Researcher: What is the target?

Modeller: A DUF4189 domain-containing protein from Pseudomonadota, possibly just one domain of it. The site is mostly beta strand, bordered by loops and parts of helices.

Researcher: The target sequence is: MKVPSKFGALAFDAKSGHIGGALNQNSKAEAQRAAINQCNAGNKNIHCKVISWVRNGCVAAASGKLNKQTRVIGGSAEQGAAEQNALSNCKNAGMTECKIVMPEGCSLP

The starting design, a 68-residue minibinder, is: EAIEFNFTLKEWEKFIAAMETKLGLSSAEFKELRKKMPIQSLLKMFRRLMRRRRRGGGGEEEEEEEEE

Folding the sequences together gives this model.
């Protein structure tokens, strides 16, 4: 017995600080588009990009400082691990003051 | 149930500060609470708190002056 996959995505625009997300979507394209549309929030001057996506899993995001600038990096993993993955990605990118700015959100069948 | 949401980093920081202050929780305690809370419940709390405009008409107001 097979169940349909569910997809999630997060998007971010560094200039504006906007974050958008979509969970429990029925395709990768749908999740990414929805996350971008949410993140842009109807403002043509905001140009969000996907920072994380999953099929049947969880996403999260962390912020940190790099070269005195705030950056956001996404994470994805199995349930229970997405926040740590985002923090690890933040630290591995050389950022300091890494912290969660989008808590784990899951898209599971 | 499809879930879609958006917020800014500033709104997230305000939400965290407000929840820690209102609930009297340390950052570590609030982090643990968030892990036990379904994401939809957390987003509902976020939207409720962040939809508030300036102290809705006659609520308690704090006027502050920033001196540099």
């Amino acid at each position: 017995m097979k169940v349909p996959s569910k997809f999630g995505a997060l998007a971010f625009d560094a200039k504006s600080g906007h974050i958008g997300g979509a969970l429990n979507q029925n395709s990768k394209a749908e999740a990414q588009r929805a996350a971008i549309n949410q993140c842009n929030a109807g403002n043509k001057n905001i140009h969000c990009k996907v920072i994380s996506w999953v099929r049947n899993g969880c996403v999260a995001a962390a912020s940190g400082k790099l070269n005195k600038q705030t950056r956001v990096i996404g994470g994805s993993a199995e349930q229970g691990a997405a926040e740590q993955n985002a923090l690890s990605n933040c630290k591995n990118a050389g950022m300091t003051e890494c912290k969660i700015v989008m808590p784990e959100g899951c898209s599971l069948p | 149930e499809a879930i879609e949401f958006n917020f800014t980093l500033k709104e997230w920081e305000k939400f965290i500060a407000a929840m820690e202050t209102k609930l009297g929780l340390s950052s570590a305690e609030f982090k643990e609470l968030r892990k036990k809370m379904p994401i939809q419940s957390l987003l509902k709390m976020f939207r409720r708190l962040m939809r508030r405009r300036r102290r809705g008409g006659g609520g308690e107001e704090e006027e502050e002056e920033e001196e540099e």

How do they meet?

Modeller: All structures and outcomes here are model predictions, not experimental results. The binder's first strand pairs with the target's Ile19, Gly21 and Leu23 through backbone hydrogen bonds, while its first and third helices reach the stretch from target Lys99 to Gly105. Each round is compared with the parent sequence, the best design so far.

Researcher: Summarise the binding consequence of Glu4Met with Leu42Pro.

Modeller: Reduced binding is predicted, so the parent sequence stays. Binder Met4 trades a hydrogen bond to target Gln38 for nonpolar contact with the target's Ala22 and Ala34. In the binder's third helix, Pro42 loses leucine's contact with target Pro103. Proline also disrupts helices, making it a plausible but unproven culprit.

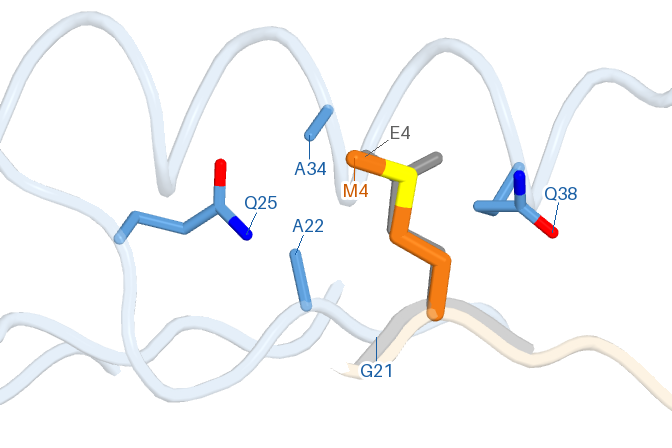
Glu4Met near target Ala22, Ala34 and Gln38, with the old side chain gray, the new one orange and target residues blue. These views use one predicted model apiece and draw its polar contacts as dashes; the text counts only contacts that most of the models share.

Researcher: If we make Phe5Thr and Ile39Val, do we lose affinity?

Modeller: Yes, predicted affinity falls sharply, and no reliable complex emerges. Binder Phe5 lies across the target's Leu10, Gly21, Leu23 and Met102, and Ile39 meets target Met102 and Gly105. Both replacements are smaller and probably leave that nonpolar surface poorly covered.

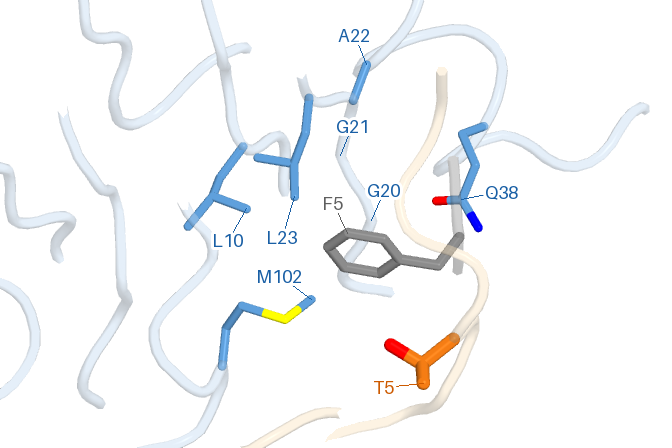
Phe5Thr beside target Leu10, Gly21, Leu23 and Met102.

Researcher: Briefly: Glu1Gln plus Ile3Val, and binding?

Modeller: No appreciable effect is predicted, and neither is kept. Binder positions 1 and 3 retain their backbone hydrogen bonds to target Asn24 and Leu23, respectively. The shorter valine loses side-chain contact with Leu23, apparently at little cost.

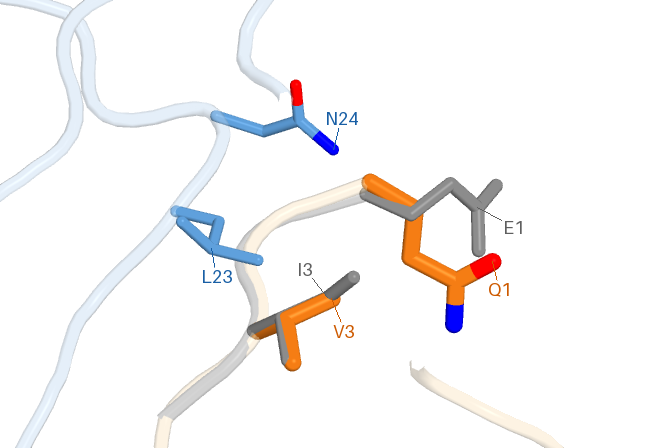
Ile3Val and Glu1Gln beside target Leu23 and Asn24.

Researcher: Do Leu9Trp and Ile39His weaken or strengthen binding?

Modeller: They are predicted to weaken it greatly. Leu9, in the binder's first helix, nestles among the target's Phe12, Ile19, Val72 and Val101; tryptophan leaves these for Gly17 and Thr70. Binder His39 gives up target Met102 and Gly105 to hydrogen-bond with Glu104. The new contacts seem a poor substitute for buried nonpolar surface.

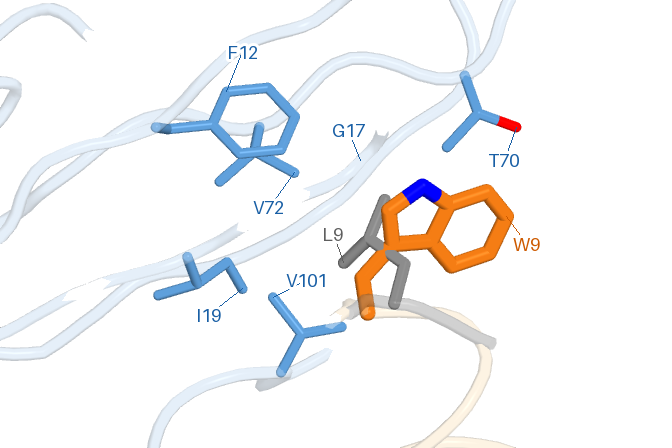
Leu9Trp among target Phe12, Gly17, Thr70 and Val72.

Researcher: If you tried Glu4Ala with Phe7Tyr, what would you anticipate?

Modeller: A predicted improvement, making this the parent sequence. Binder Tyr7 keeps phenylalanine's contacts with target Ile19 and Met102, and adds a hydrogen bond to the backbone of target Val101. Ala4 still touches target Gln38, without glutamate's hydrogen bond. Tyrosine's hydroxyl is an attractive explanation, though the alanine may contribute.

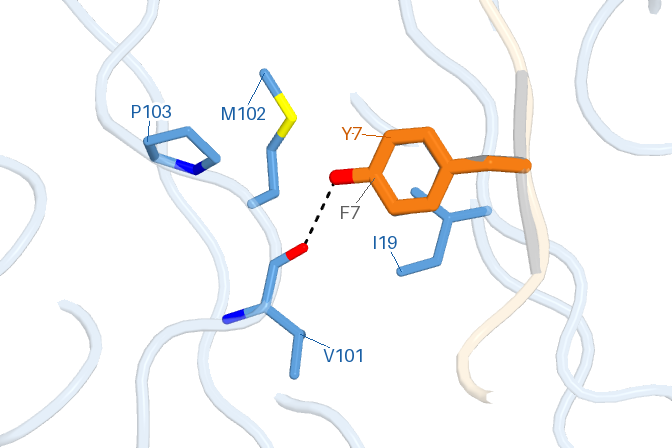
Phe7Tyr beside target Ile19, Val101 and Met102.

Researcher: Sum up the consequence of Phe5Trp with Ile39Met.

Modeller: Enhanced binding is predicted, and both enter the parent sequence. Binder Trp5 covers the same patch as phenylalanine and extends to target Ala22. Met39 moves from the target's Met102 and Gly105 to Leu23, keeping contact with Pro103. A broader ring and a flexible neighbour may together cover this surface better.

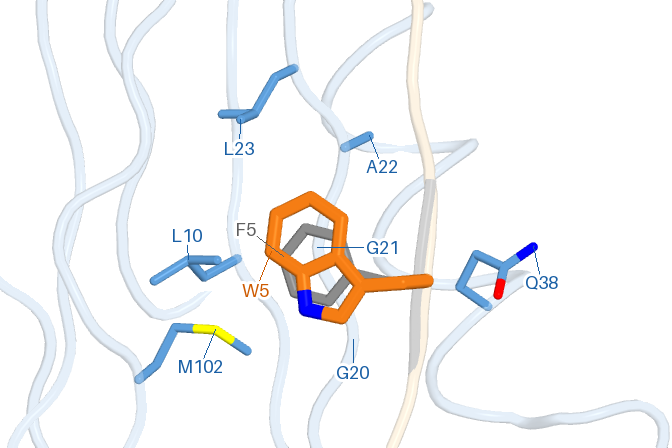
Phe5Trp over target Leu10, Gly21, Ala22, Leu23 and Met102.

Researcher: Do we lose affinity with Leu9Ile and Glu64His?

Modeller: No, predicted affinity holds, and the parent sequence stands. Binder Ile9, similar to leucine in size and greasiness, still meets the target's Phe12, Val72 and Val101. Position 64, in the binder's last helix, has no lasting target contact either way.

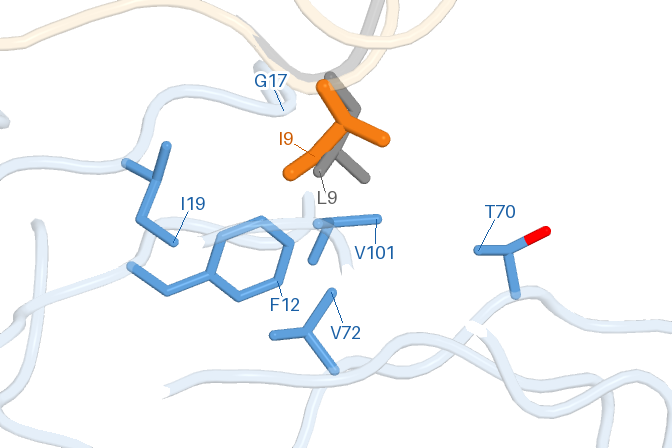
Leu9Ile among target Phe12, Ile19, Val72 and Val101.

Researcher: In brief, Asn6Leu with Tyr7Leu?

Modeller: They severely impair predicted binding, leaving no trustworthy pose. Leucine side chains cannot supply binder Asn6's hydrogen bonds to target Gln38, or Tyr7's to target Val101. The ring against the target's Ile19 and Met102 goes too, so several losses could be responsible.

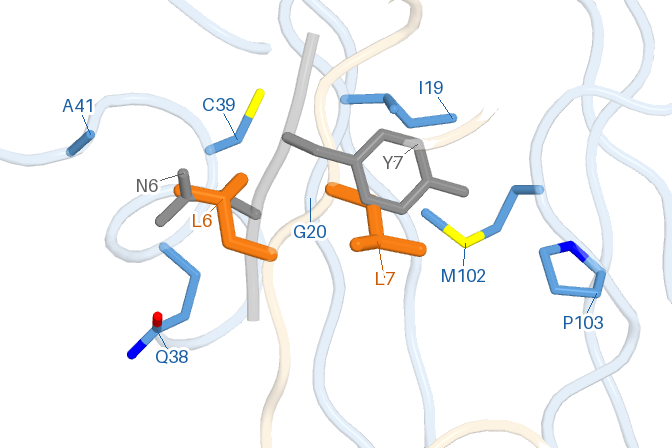
Tyr7Leu and Asn6Leu near target Ile19, Gln38 and Met102.

Researcher: Do Ala2Ser and Asn6Asp weaken or strengthen it?

Modeller: Neither; predicted binding is steady, and they are not adopted. Binder position 2 only grazes target Leu23 to Gln25 as either residue. Asp6 still hydrogen-bonds to target Gln38 but, lacking asparagine's donor group, loses the bond to its backbone. That bond appears dispensable.

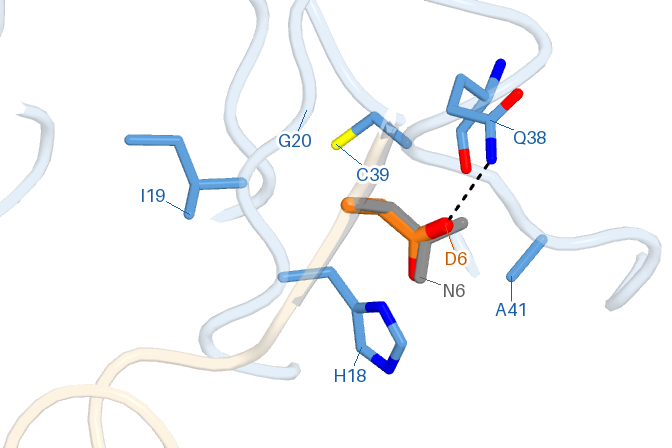
Asn6Asp beside target Gln38 and Cys39.

Researcher: What would you expect from Leu9Lys with Arg34Phe?

Modeller: A large predicted decline. Binder Lys9 leaves the target's Phe12 and Val72, and brings its positive charge close to target Lys99. In the binder's second helix, Phe34 loses arginine's salt bridge to target Glu83 and its contact with Pro103. Either electrostatic change could hurt.

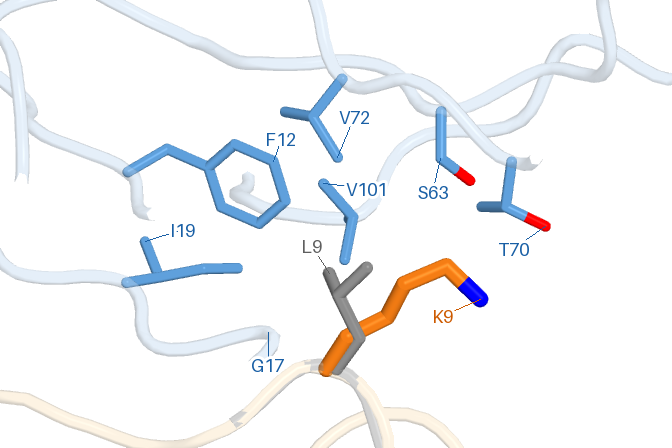
Leu9Lys near target Phe12, Thr70, Val72 and Val101.

Researcher: Summarise what Ile3Lys with Tyr7Phe does to binding.

Modeller: Greatly reduced binding is predicted, with no dependable placement of the binder. Phe7 lacks the hydroxyl that reaches target Val101, yet the starting design docks with phenylalanine there. That casts suspicion on binder Lys3, a charged residue where isoleucine rests against target Leu23, although it is not tested alone.

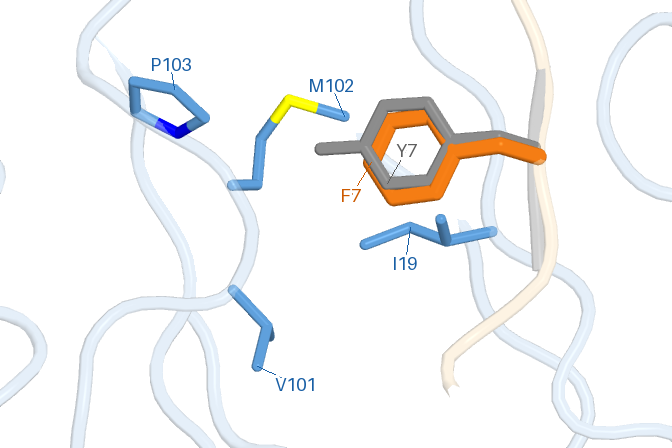
Tyr7Phe beside target Ile19, Val101 and Met102.

Researcher: If we make Ala4His and Tyr7Met, do we lose affinity?

Modeller: Yes, predicted affinity falls. Binder His4 keeps alanine's contacts and adds a hydrogen bond to target Gln25. Met7 still touches target Met102, but loses side-chain contact with Ile19 and the bond to Val101. The missing tyrosine looks the likelier cause.

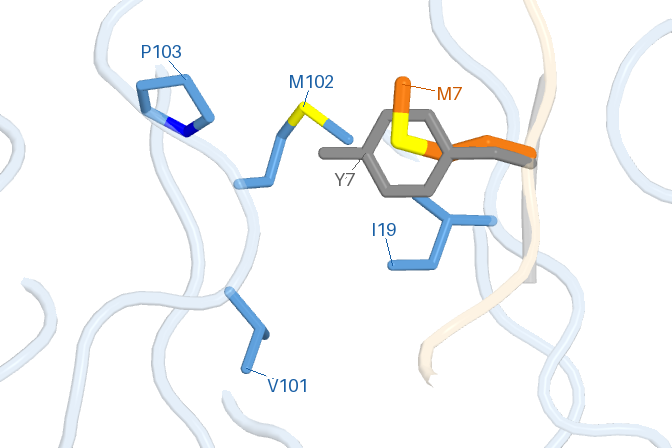
Tyr7Met near target Ile19, Val101 and Met102.

Researcher: Briefly: Asn6Ala plus Leu9Tyr?

Modeller: Little predicted effect, so the parent sequence remains. Binder Ala6 drops the hydrogen bonds to target Gln38. Tyr9 exchanges the target's Phe12 and Val72 for Thr70 while keeping Val101. The pose shifts, with binder Thr8 now against target Gly17 and binder Glu13 against target Lys99, which may compensate. So a ring at position 9 can be accommodated, and bulk alone may not explain the Leu9Trp round.

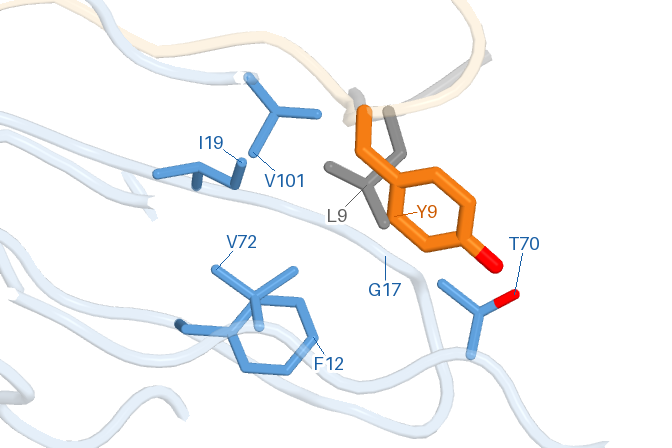
Leu9Tyr near target Gly17, Thr70 and Val101.

Researcher: Do Glu1Arg and Trp5Gln weaken or strengthen binding?

Modeller: They weaken it drastically in the prediction, which gives no credible complex. Binder Glu1 bonds to target Asn24 through its backbone, which arginine could also do. Gln5 puts a smaller, polar group where tryptophan covers the target's Leu10, Leu23 and Met102. That seems the greater problem, echoing the Phe5Thr round.

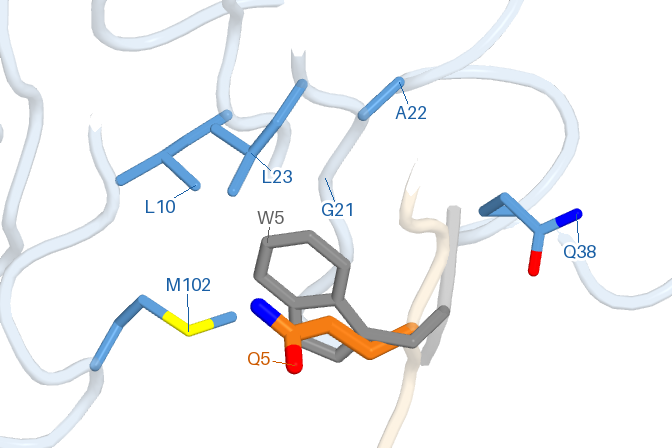
Trp5Gln beside target Leu10, Gly21, Leu23 and Met102.

Researcher: If you tried Thr8Val with Arg34Leu, what would you anticipate?

Modeller: A steep predicted decline. Binder Val8 touches target His18 as threonine does, but Leu34 loses target Glu83 and Pro103. Binder Leu9 also slips off target Val72, and binder Trp12 loses its hydrogen bond to the backbone of target Ile100. Both rounds removing Arg34 fare badly, suggesting it matters, though each carries another replacement.

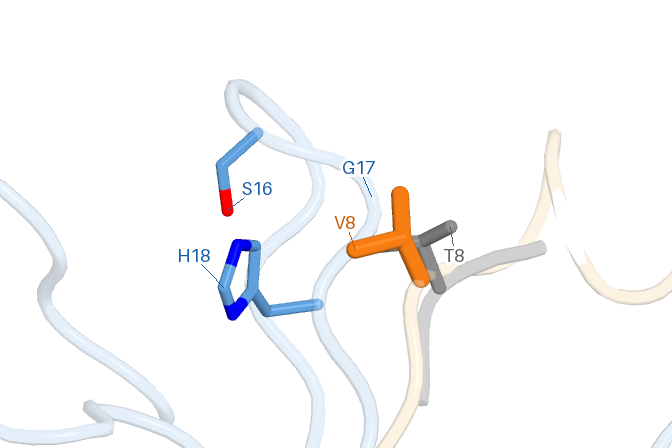
Thr8Val beside target Gly17 and His18.

Researcher: Sum up the binding consequence of Trp5Ile with Thr8Ser.

Modeller: Reduced binding is predicted. Binder Ile5 retains the target's Gly21, Leu23 and Met102 but misses Leu10 and Ala22, while Ser8 only brushes target His18. The pose survives, unlike in the rounds with a polar residue at position 5, which suggests a nonpolar side chain partly substitutes for the ring.

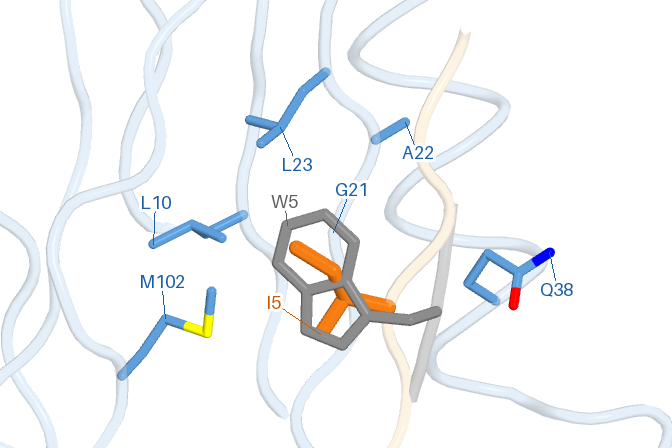
Trp5Ile near target Leu10, Gly21, Leu23 and Met102.

Researcher: Do we lose affinity with Glu1Asn and Leu42Ile?

Modeller: No, we gain predicted affinity, and this becomes the parent sequence. Binder Asn1 keeps the backbone hydrogen bond to target Asn24, and Ile42 sits against target Pro103 as leucine does. These unchanged contacts do not explain the gain.

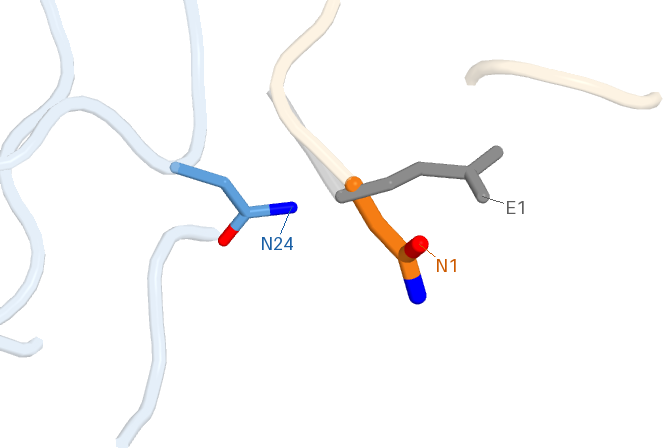
Glu1Asn beside target Asn24.

Researcher: In short, Tyr7Ile with Glu65Tyr?

Modeller: They badly impair predicted binding. Binder Ile7 keeps its backbone pairing with target Ile19, but loses the side-chain contacts with Ile19 and Met102 and the bond to Val101. Binder Trp12's bond to target Ile100 also goes. Position 65 has no persistent target contact before or after, so losing Tyr7 is the probable cause.

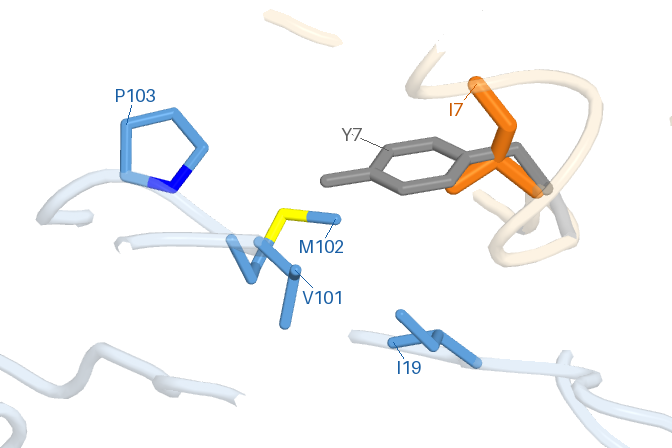
Tyr7Ile near target Ile19, Val101 and Met102.

Researcher: Which design is best overall?

Modeller: The one carrying Glu1Asn, Glu4Ala, Phe5Trp, Phe7Tyr, Ile39Met and Leu42Ile. It is predicted to bind far better than the start, with a confidently modelled interface. Its sequence is: NAIAWNYTLKEWEKFIAAMETKLGLSSAEFKELRKKMPMQSILKMFRRLMRRRRRGGGGEEEEEEEEE

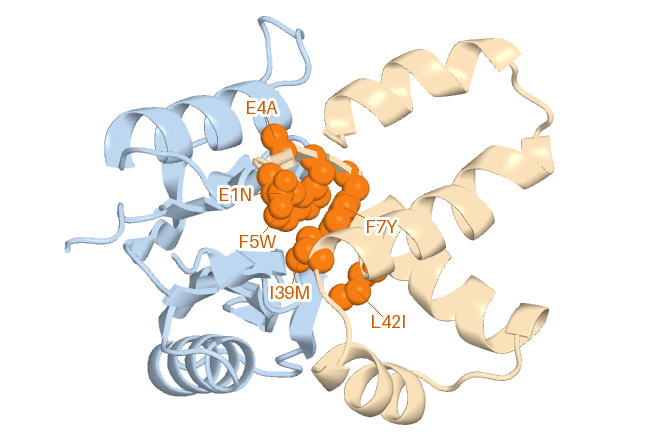
The whole final complex, with the target pale blue, the binder pale orange and side chains that differ from the start as orange spheres.

Researcher: What does this target want from a binder?

Modeller: Replacements come in pairs, so individual preferences are inferences. The predictions favor a strand paired with the target's Ile19, Gly21 and Leu23, carrying two aromatic residues: tryptophan at binder position 5, over target Leu23 and Met102, and tyrosine at 7, bonding to the backbone of target Val101.

Around these, they favor nonpolar residues at binder positions 3, 39 and 42, alanine at 4, and leucine or isoleucine at 9, where tyrosine is tolerated with a shifted pose. Arg34 appears worth keeping opposite target Glu83. Binder Trp12 and Glu13 engage target Ile100 and Lys99, but are never varied. Positions 1, 2 and 6 allow some latitude.

The predictions argue against small or polar residues at binder position 5, non-aromatic ones at 7, lysine at 3 or 9, nonpolar residues at 34, and proline at 42.